Q: What surface of the target does this binder cover?

A: A largely helical, acid-rich face of acyl carrier protein from Pseudomonadota, with some hydrophobic and basic side chains among the acids. The binder is an antibody Fv. All structures and effects on binding here come from computed models of the complex and assessment of their interfaces, not from measurement.

Q: The target sequence is: MDSIEQRVRKIVSEQLGVSENDISNNSSFIDDLGADSLDMVELVMALEDGFETEIPDEDAEKITTVQQAIDYISANK

The starting design is: VH: QVQLVQSGAEVKKPGASVKVSCKASGYDFTLYLMHWVRQAPGQGLEWMGRINPWYGVTKYAPRLQDRVTMTRDTSTSTVYMELSSLRSEDTAVYYCARRDFSEGLAYWGQGTTVTVSS VL: DVVMTQSPLSLPVTLGQPASISCKSSQSLLYSIGISLLHWFQQRPGQSPRRLIYKASNRDSGVPDRFSGSGSGTDFTLKISRVEAEDVGVYYCMQAFERLYTFGQGTRLEIK

Folding the sequences together gives this model.
């Protein structure tokens, strides 16, 4: 089974169309991985579904890097 | 390319159970939820439930939750839907369908006909 | 539970003429500005359903541009600008907002 980190990286890879090899945990979705504002809304939806959780808008606004997504999911299990 | 291949047609008597399989290929099996939808002859589509292949967590339509069980085997990339205490009203074509991240059912299996008759 | 109501349930259309199918939700399907979790499917005779439109207005890959979706919140419309013989089938809307999906009753499109 993939770790939370590996699952987040796979979801980001699939959602943003980037290779897992090009993703580091400190990657910024917008600045480093090329996401626009619509991509970010859809990425949050994908994370919610992938981890069977809900991410309130105020928390979603704070998630701008891969590591921040990992940290949020880990803390809210 | 994404493919969902379902098990073959089944004929069952009332009171029996049926287990339909859906083998996925062409994508990372654990990344996407798998849904089941059925269609009785001449009727519309009825959503039955879904499974998260990563966790094995399920959600079922309230009308069916007493009788439906969905499972998965990640080693074979296969989901299963089992319906127990079959009635003639359960005669239908059963579809598996994978959602994409748009929350829609983007890919559908070919369907499995289950006939329940005495 | 979210009830999806389609109208009409039967839609005979002359070839080349437009067709319009309404879908109404008992609750708003708006996830965020510009995103309503409402999808349209086509089922041709003897085939599995096929997604046509996702998130109210986005045409799926390979779907002809004569198909369009519109609407937001509770009221949605699927339009076919010029019906062709291959468009015969049943059309369903489906809501995904509550994560307990529900379909409309279906609209049977036939050539008269």
């Amino acid at each position: 089974m993939d770790s939370i980190e590996q699952r987040v990286r796979k979801i980001v890879s699939e959602q943003l169309g980037v290779s897992e090899n090009d993703i580091s945990n400190n990657s910024s979705f917008i600045d480093d991985l090329g996401a626009d504002s619509l991509d970010m809304v859809e990425l949050v939806m994908a994370l919610e579904d992938g981890f069977e959780t809900e991410i309130p808008d105020e928390d979603a606004e704070k998630i701008t890097t891969v590591q921040q997504a990992i940290d949020y999911i880990s803390a809210n299990k | 390319q994404v493919q969902l291949v379902q098990s073959g047609a089944e004929v069952k008597k009332p009171g029996a159970s049926v287990k339909v399989s859906c083998k996925a290929s062409g994508y990372d099996f654990t990344l996407y939820l798998m849904h089941w939808v059925r269609q009785a002859p001449g009727q519309g589509l009825e959503w039955m439930g879904r499974i998260n292949p990563w966790y094995g967590v399920t959600k079922y339509a309230p009308r069916l939750q007493d009788r439906v069980t969905m499972t998965r085997d990640t080693s074979t990339s296969t989901v299963y839907m089992e319906l127990s205490s079959l009635r003639s009203e359960d005669t239908a074509v059963y579809y598996c369908a994978r959602r994409d991240f748009s929350e829609g059912l983007a890919y559908w299996g070919q369907g499995t006909t289950v006939t329940v008759s005495s | 539970d979210v009830v999806m109501t389609q109208s009409p349930l039967s839609l005979p259309v002359t070839l080349g003429q437009p067709a319009s199918i309404s879908c109404k939700s008992s609750q708003s399907l708006l996830y965020s500005i510009g995103i309503s979790l409402l999808h349209w499917f086509q089922q041709r005779p003897g085939q599995s359903p096929r997604r046509l439109i996702y998130k109210a207005s986005n045409r799926d890959s390979g779907v002809p541009d004569r198909f369009s979706g519109s609407g937001s919140g509770t009221d949605f419309t699927l339009k076919i600008s010029r019906v062709e013989a291959e468009d015969v089938g049943v059309y369903y809307c489906m809501q995904a907002f509550e994560r307990l999906y529900t379909f409309g009753q279906g609209t049977r499109l036939e050539i008269k």

How are the variants compared?

A: Each trial makes one or two replacements in the incumbent, the best design so far, and is ranked against it. Numbering runs sequentially along each chain rather than following an antibody scheme.

Q: What does heavy Y32W + light R99S do?

A: Heavy Tyr32 hydrogen-bonds to target Glu14, and light Arg99 forms salt bridges with target Glu48 and Asp49. Predicted affinity falls sharply. The variant has no reliable modelled placement, so its contacts are unknown. Losing polar partners for those acids is a plausible cause, but neither replacement can be singled out.

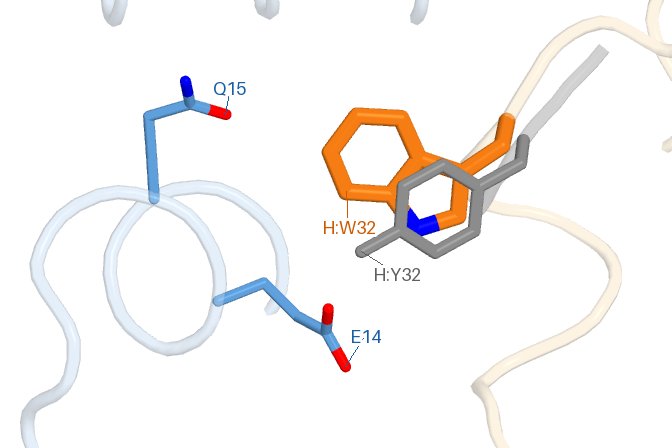
Heavy Y32W beside target Glu14 and Gln15, with the old side chain gray, the new one orange and target residues blue. Dashes in these pictures mark polar contacts in a single prediction; only those that persist from model to model count as bonds in the text.

Q: And light Y31V?

A: Light Tyr31 rests against target Met45 and hydrogen-bonds to target Glu48. The variant ranks about level, so the incumbent stays. Valine only grazes target Val41 and Met45. Elsewhere, heavy Asn52 gains a hydrogen bond to the backbone of target Gly50 and heavy Tyr55 meets target Lys77, which may offset the loss.

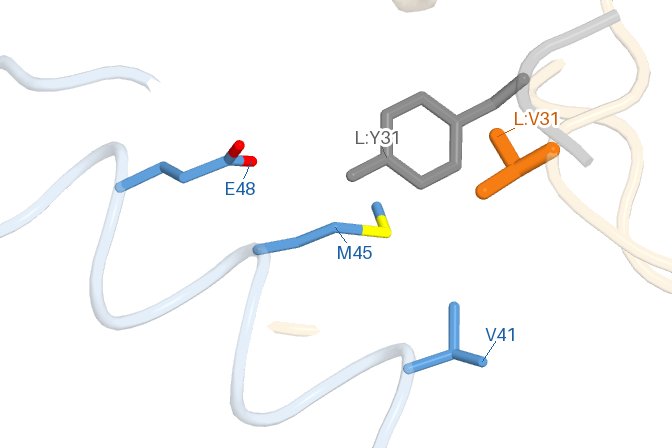
Light Y31V with target Val41, Met45 and Glu48.

Q: What about heavy L31Q?

A: Heavy Leu31 lies against target Lys10 and Glu14. With glutamine the design ranks far lower, and no dependable pose emerges. Lysine and glutamate have hydrocarbon stems beneath their charged tips, and leucine probably covers these better than a polar amide can.

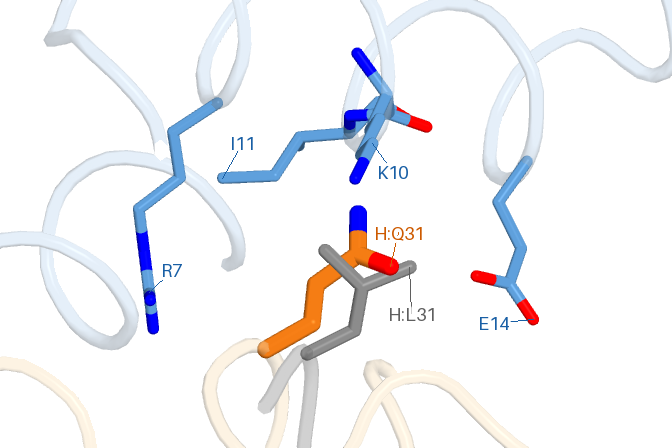
Heavy L31Q with target Arg7, Lys10, Ile11 and Glu14.

Q: How does heavy D28Q + W54D fare?

A: Heavy Asp28 forms a salt bridge with target Lys10 while sitting near the like-charged target Asp2. Heavy Trp54 covers target Asp2, Ser3 and Arg7. Predicted affinity falls steeply, and the binder's position becomes uncertain. Putting an acid in place of a broad ring beside target Asp2 looks costly, though losing the salt bridge could also contribute.

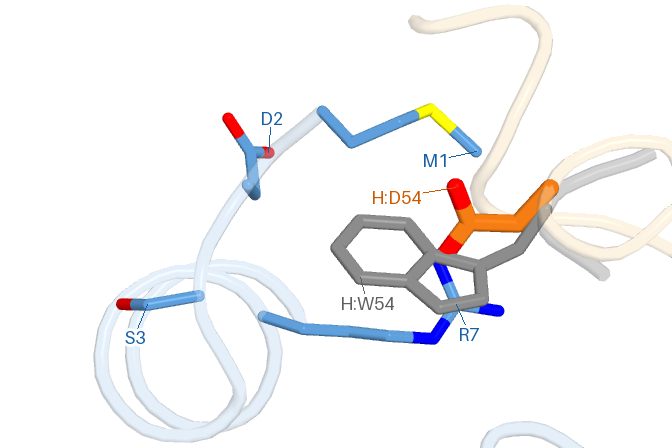
Heavy W54D laid onto the earlier design's pose, with target Met1, Asp2, Ser3 and Arg7.

Q: What happens with heavy D28E + N52Y?

A: Heavy Asp28 pairs with target Lys10, and heavy Asn52 touches and hydrogen-bonds to target Glu52. This variant ranks far lower, with no trustworthy contacts to inspect. Glutamate preserves the charge, so crowding by the larger tyrosine is a reasonable suspicion, but the trial does not isolate it.

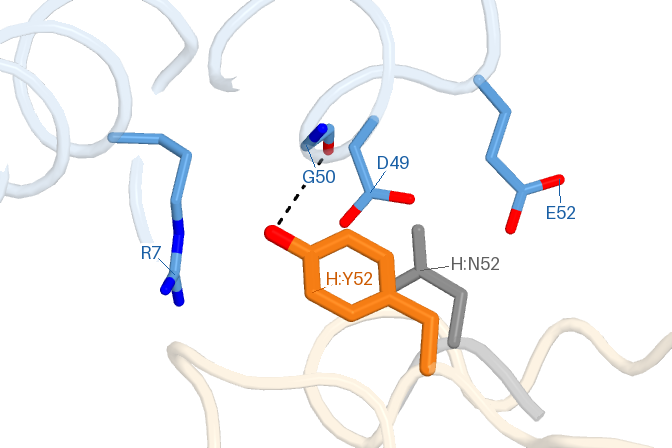
Heavy N52Y with target Arg7, Asp49, Gly50 and Glu52.

Q: What does light Y31R give?

A: It removes the tyrosine that contacts target Met45 and Glu48. Predicted affinity is essentially unchanged, and the replacement is not kept. Arginine still lies along the methionine and makes a salt bridge with the glutamate. Since valine also ranks level, this position seems permissive.

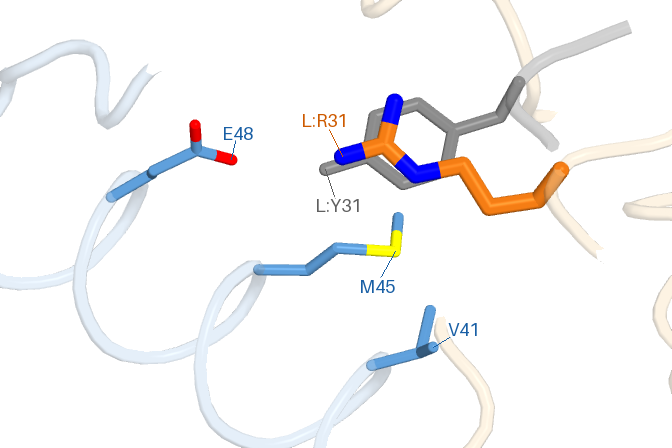
Light Y31R with target Val41, Met45 and Glu48.

Q: And heavy N52E + E103N?

A: Heavy Asn52 hydrogen-bonds to target Glu52, while heavy Glu103 touches target Met45 and lies near the like-charged target Asp49. The pair ranks lower, without a settled pose. A new acid facing target Glu52 may outweigh any relief from removing the other, although the two effects cannot be separated.

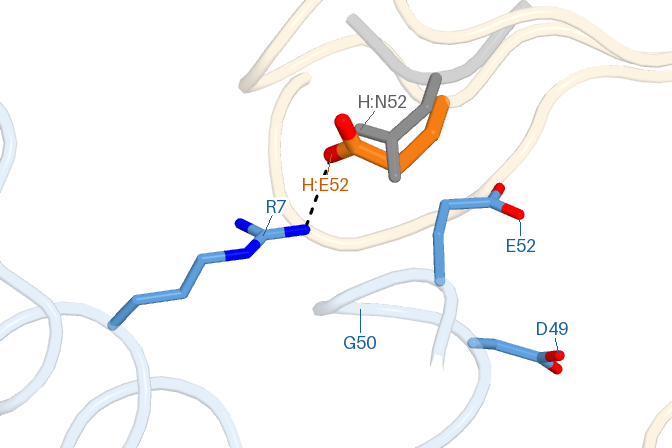
Heavy N52E with target Arg7, Asp49, Gly50 and Glu52.

Q: What about heavy R99N?

A: Heavy Arg99 presses against target Asp49 and forms a salt bridge with it. Predicted affinity rises sharply, making this the new incumbent. Asparagine hardly reaches that aspartate, but heavy Leu31 gains packing with target Ile11, heavy Tyr32 settles against target Glu14, and heavy Asn52 hydrogen-bonds to target Arg7. Heavy Asn52 and Tyr55 lose packing around target Phe51 and Glu52. The shorter side chain may let neighboring loops seat better, which could be worth more than the salt bridge.

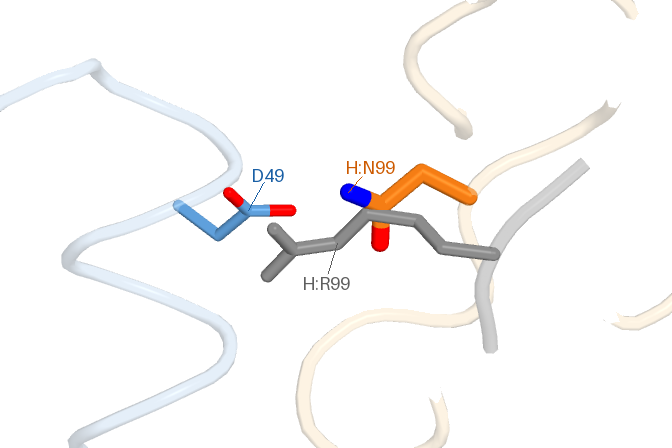
Heavy R99N with target Asp49.

Q: How does heavy T30I compare?

A: Heavy Thr30 hydrogen-bonds through its backbone to target Arg7. The variant ranks far below the incumbent. Isoleucine keeps that bond, while one between heavy Ser102 and target Glu42 disappears. A subtle shift in seating is possible, but the local contacts do not explain so large a drop.

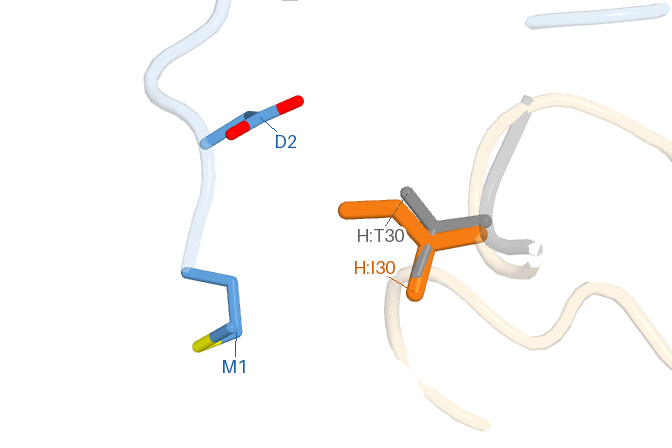
Heavy T30I with target Met1 and Asp2.

Q: And light F97Y?

A: Light Phe97 has no consistent contact with the target. Predicted affinity holds about steady, and the incumbent remains. Tyrosine makes no lasting contact either, so its added hydroxyl presumably finds no partner across the interface.

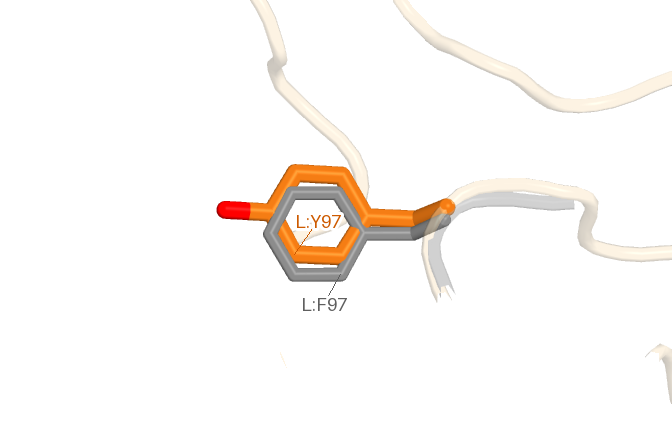
Light F97Y, with no target residue near enough to draw.

Q: What comes of heavy V57T + light D60S?

A: Heavy Val57 now only brushes target Glu52, and light Asp60 has no stable target contact. The design ranks higher, and both replacements carry forward. Heavy Thr57 hydrogen-bonds to target Glu52, while light Ser60 remains unengaged. Heavy Asn52 and Tyr55 recover their earlier packing, though heavy Asn52 releases target Arg7 and light Ile35 leaves target Met45. A hydroxyl plausibly suits the glutamate better than a methyl does, but removing a negative charge may also help against this acidic target.

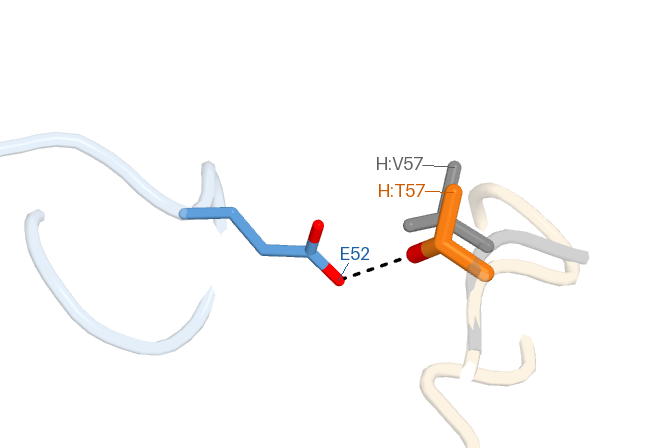
Heavy V57T with target Glu52.

Q: What does heavy L33S + Y55D do?

A: Heavy Leu33 grazes target Asp49, and heavy Tyr55 leans on target Phe51 and Glu52. Predicted affinity rises, so this pair joins the incumbent. Heavy Ser33 stays in marginal contact, whereas heavy Asp55 touches target Met1 and forms a salt bridge with target Lys77. Heavy Trp54 also reaches that lysine. Heavy Asn52 and Thr57 lose their hydrogen bonds to target Glu52, the former bonding to target Arg7 instead. The loop may fit better against the target's chain ends, though neither replacement can claim the gain alone.

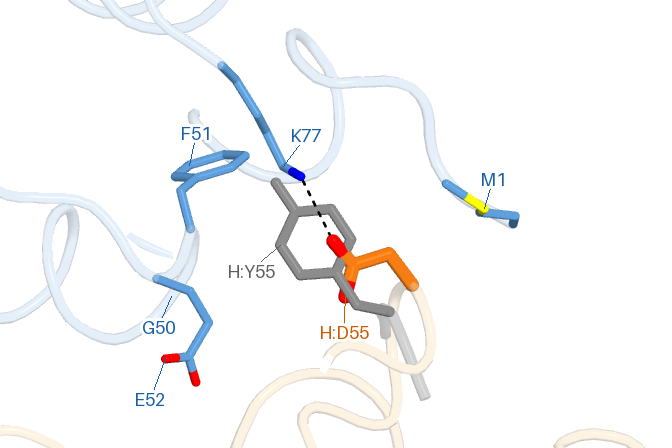
Heavy Y55D with target Met1, Gly50, Phe51, Glu52 and Lys77.

Q: How about heavy W54I + F101Y?

A: Heavy Trp54 now contacts target Met1, Asp2, Ile4, Arg7, Phe51 and Lys77, and hydrogen-bonds to that aspartate's backbone. Heavy Phe101 sits against target Gln15, Ala46 and Asp49. There is a large fall in predicted affinity. Isoleucine retains only target Arg7, tyrosine loses target Gln15, and heavy Leu31 comes away from target Ile11 and Glu14. Isoleucine probably cannot fill the space the tryptophan occupies.

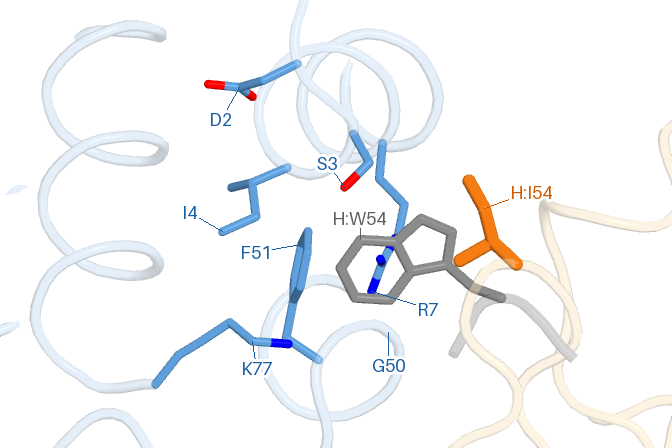
Heavy W54I with target Asp2, Ser3, Ile4, Arg7, Gly50, Phe51 and Lys77.

Q: And heavy W54F + F101Y?

A: The same rings are replaced, one by the target's chain ends and one by target Ala46. The design ranks lower. Heavy Phe54 touches target Ser3, Arg7 and Phe51, and heavy Tyr101 keeps its predecessor's partners. However, heavy Asp55 loses its salt bridge, heavy Asn99 loses a hydrogen bond it has by now formed with target Asp49, and light Ile35 leaves target Leu38. Because both trials share F101Y, the milder fall suggests that an aromatic ring suits heavy position 54 better than isoleucine.

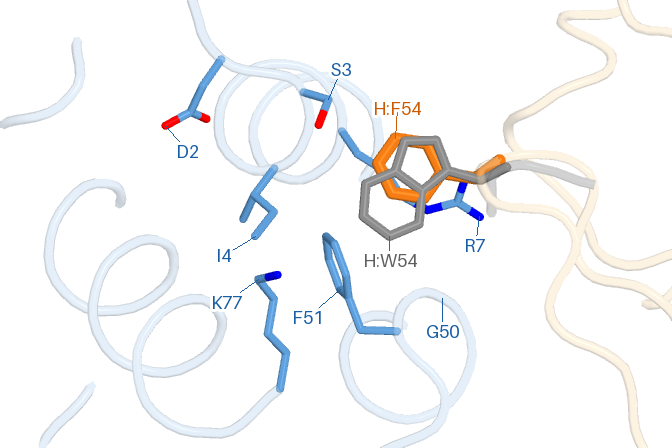
Heavy W54F with target Asp2, Ser3, Ile4, Arg7, Gly50, Phe51 and Lys77.

Q: What happens with heavy F101K?

A: The phenylalanine covers target Gln15, Ala46 and Asp49. The ranking hardly moves, leaving the incumbent in place. Lysine keeps contact with target Ala46 and forms a salt bridge with target Asp49, while heavy Leu31 loses target Ile11. Charge pairing appears to compensate for the reduced packing.

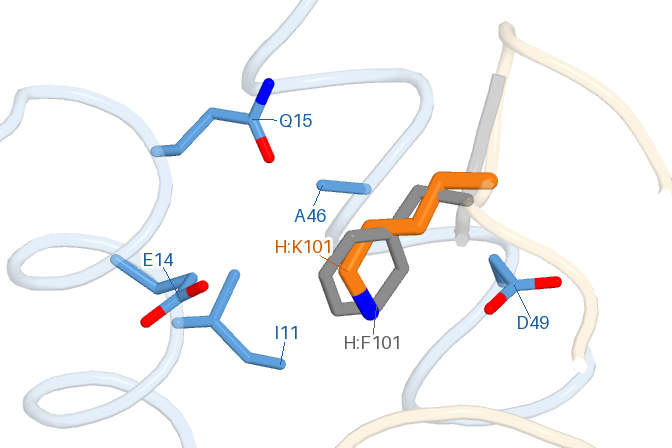
Heavy F101K with target Ile11, Glu14, Gln15, Ala46 and Asp49.

Q: What about heavy T30E + Y32K?

A: The backbone of heavy Thr30 bonds to target Arg7, and heavy Tyr32 touches and hydrogen-bonds to target Glu14. Predicted affinity stays about the same, and neither is adopted. Glutamate preserves the backbone bond, and lysine lies against target Glu14 in a salt bridge. Heavy Trp54 trades target Met1 and Asp2 for Ser3. Lysine seems a workable partner for the acid, though opposing effects could be cancelling.

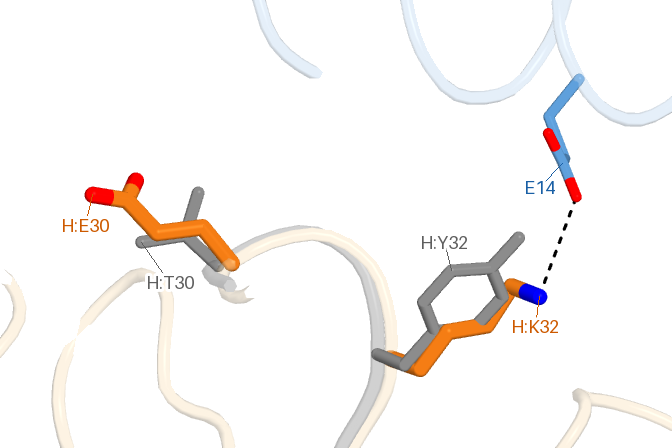
Heavy T30E + Y32K with target Glu14.

Q: How does heavy R50N + W54R fare?

A: Heavy Arg50 forms a salt bridge with target Glu52, and heavy Trp54 nestles among the target's chain ends, Arg7 and Phe51. The variant ranks far lower. It docks differently, with heavy Asn50 skimming target Leu38, and heavy Arg54 touching target Gly34 and hydrogen-bonding to the backbone of target Ile30. Removing the salt bridge and ring together probably leaves too little to hold the original orientation.

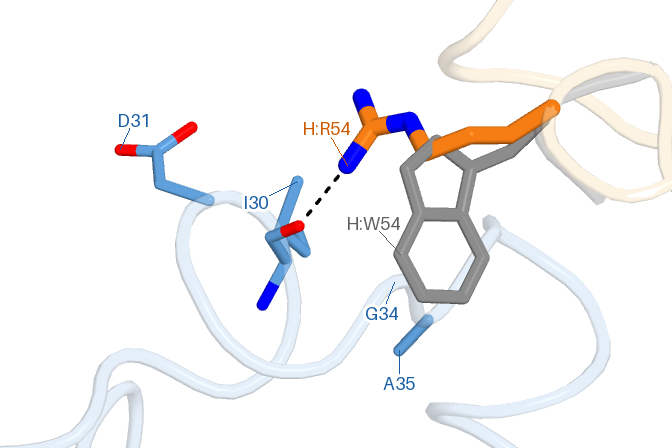
Heavy W54R with target Ile30, Asp31, Gly34 and Ala35, the old binder laid onto the new pose.

Q: And heavy D55Q + F101W?

A: Heavy Asp55 touches target Met1 and pairs with target Lys77, while heavy Phe101 meets target Gln15, Ala46 and Asp49. Predicted affinity is little changed, so the incumbent stands. Glutamine keeps the methionine contact without the salt bridge, and the new tryptophan adds target Ile11 and Glu14. Meanwhile, heavy Leu31 loses target Ile11, and heavy Trp54 loses packing with target Asp2 and Lys77. Gains and losses may simply balance.

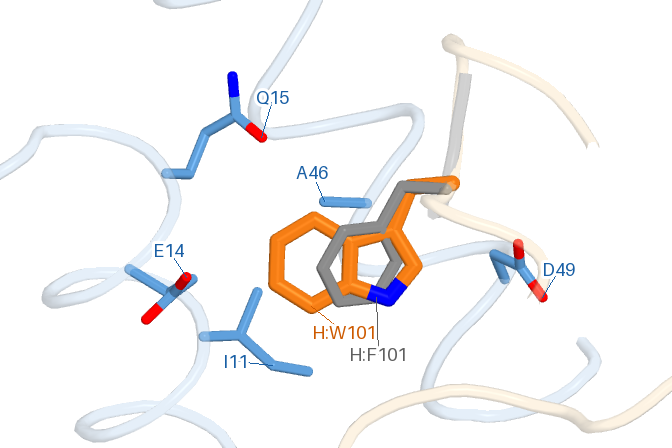
Heavy F101W with target Ile11, Glu14, Gln15, Ala46 and Asp49.

Q: Which design ranks highest overall?

A: The one carrying heavy L33S + Y55D + V57T + R99N and light D60S. It ranks far above the start, with a confidently predicted interface.

Its sequence is: VH: QVQLVQSGAEVKKPGASVKVSCKASGYDFTLYSMHWVRQAPGQGLEWMGRINPWDGTTKYAPRLQDRVTMTRDTSTSTVYMELSSLRSEDTAVYYCARNDFSEGLAYWGQGTTVTVSS VL: DVVMTQSPLSLPVTLGQPASISCKSSQSLLYSIGISLLHWFQQRPGQSPRRLIYKASNRSSGVPDRFSGSGSGTDFTLKISRVEAEDVGVYYCMQAFERLYTFGQGTRLEIK

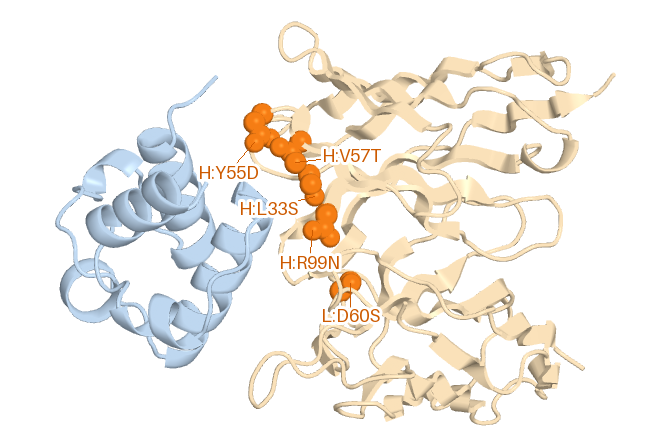
The whole final complex, with the target pale blue, the binder pale orange and side chains that differ from the start as orange spheres.

Q: What does this target want from a binder?

A: The predictions favor a broad aromatic at heavy 54, preferably tryptophan, against target Arg7, Phe51 and the chain ends, plus leucine at heavy 31 across target Lys10, Ile11 and Glu14. Light Tyr31, Ile35 and Leu37 cover the hydrophobic patch around target Met45.

Complementary polar groups surround this packing. Heavy Arg50 pairs with target Glu52, light Lys55 with target Glu42, heavy Tyr32 with target Glu14, and heavy Asp28 with target Lys10. Yet an acidic target does not reward every positive charge: at heavy 99, compact asparagine ranks far above arginine. Small polar residues at heavy 33, 55 and 57 are also favored, though only on evidence from paired replacements. Light 31 and heavy 101 accept aromatic or basic side chains.

The predictions argue against shrinking heavy Trp54, putting glutamine at heavy 31 or isoleucine at heavy 30, and, less certainly, placing a bulky or acidic residue at heavy 52. Overall, they favor loops that fit the surface together over any single added salt bridge.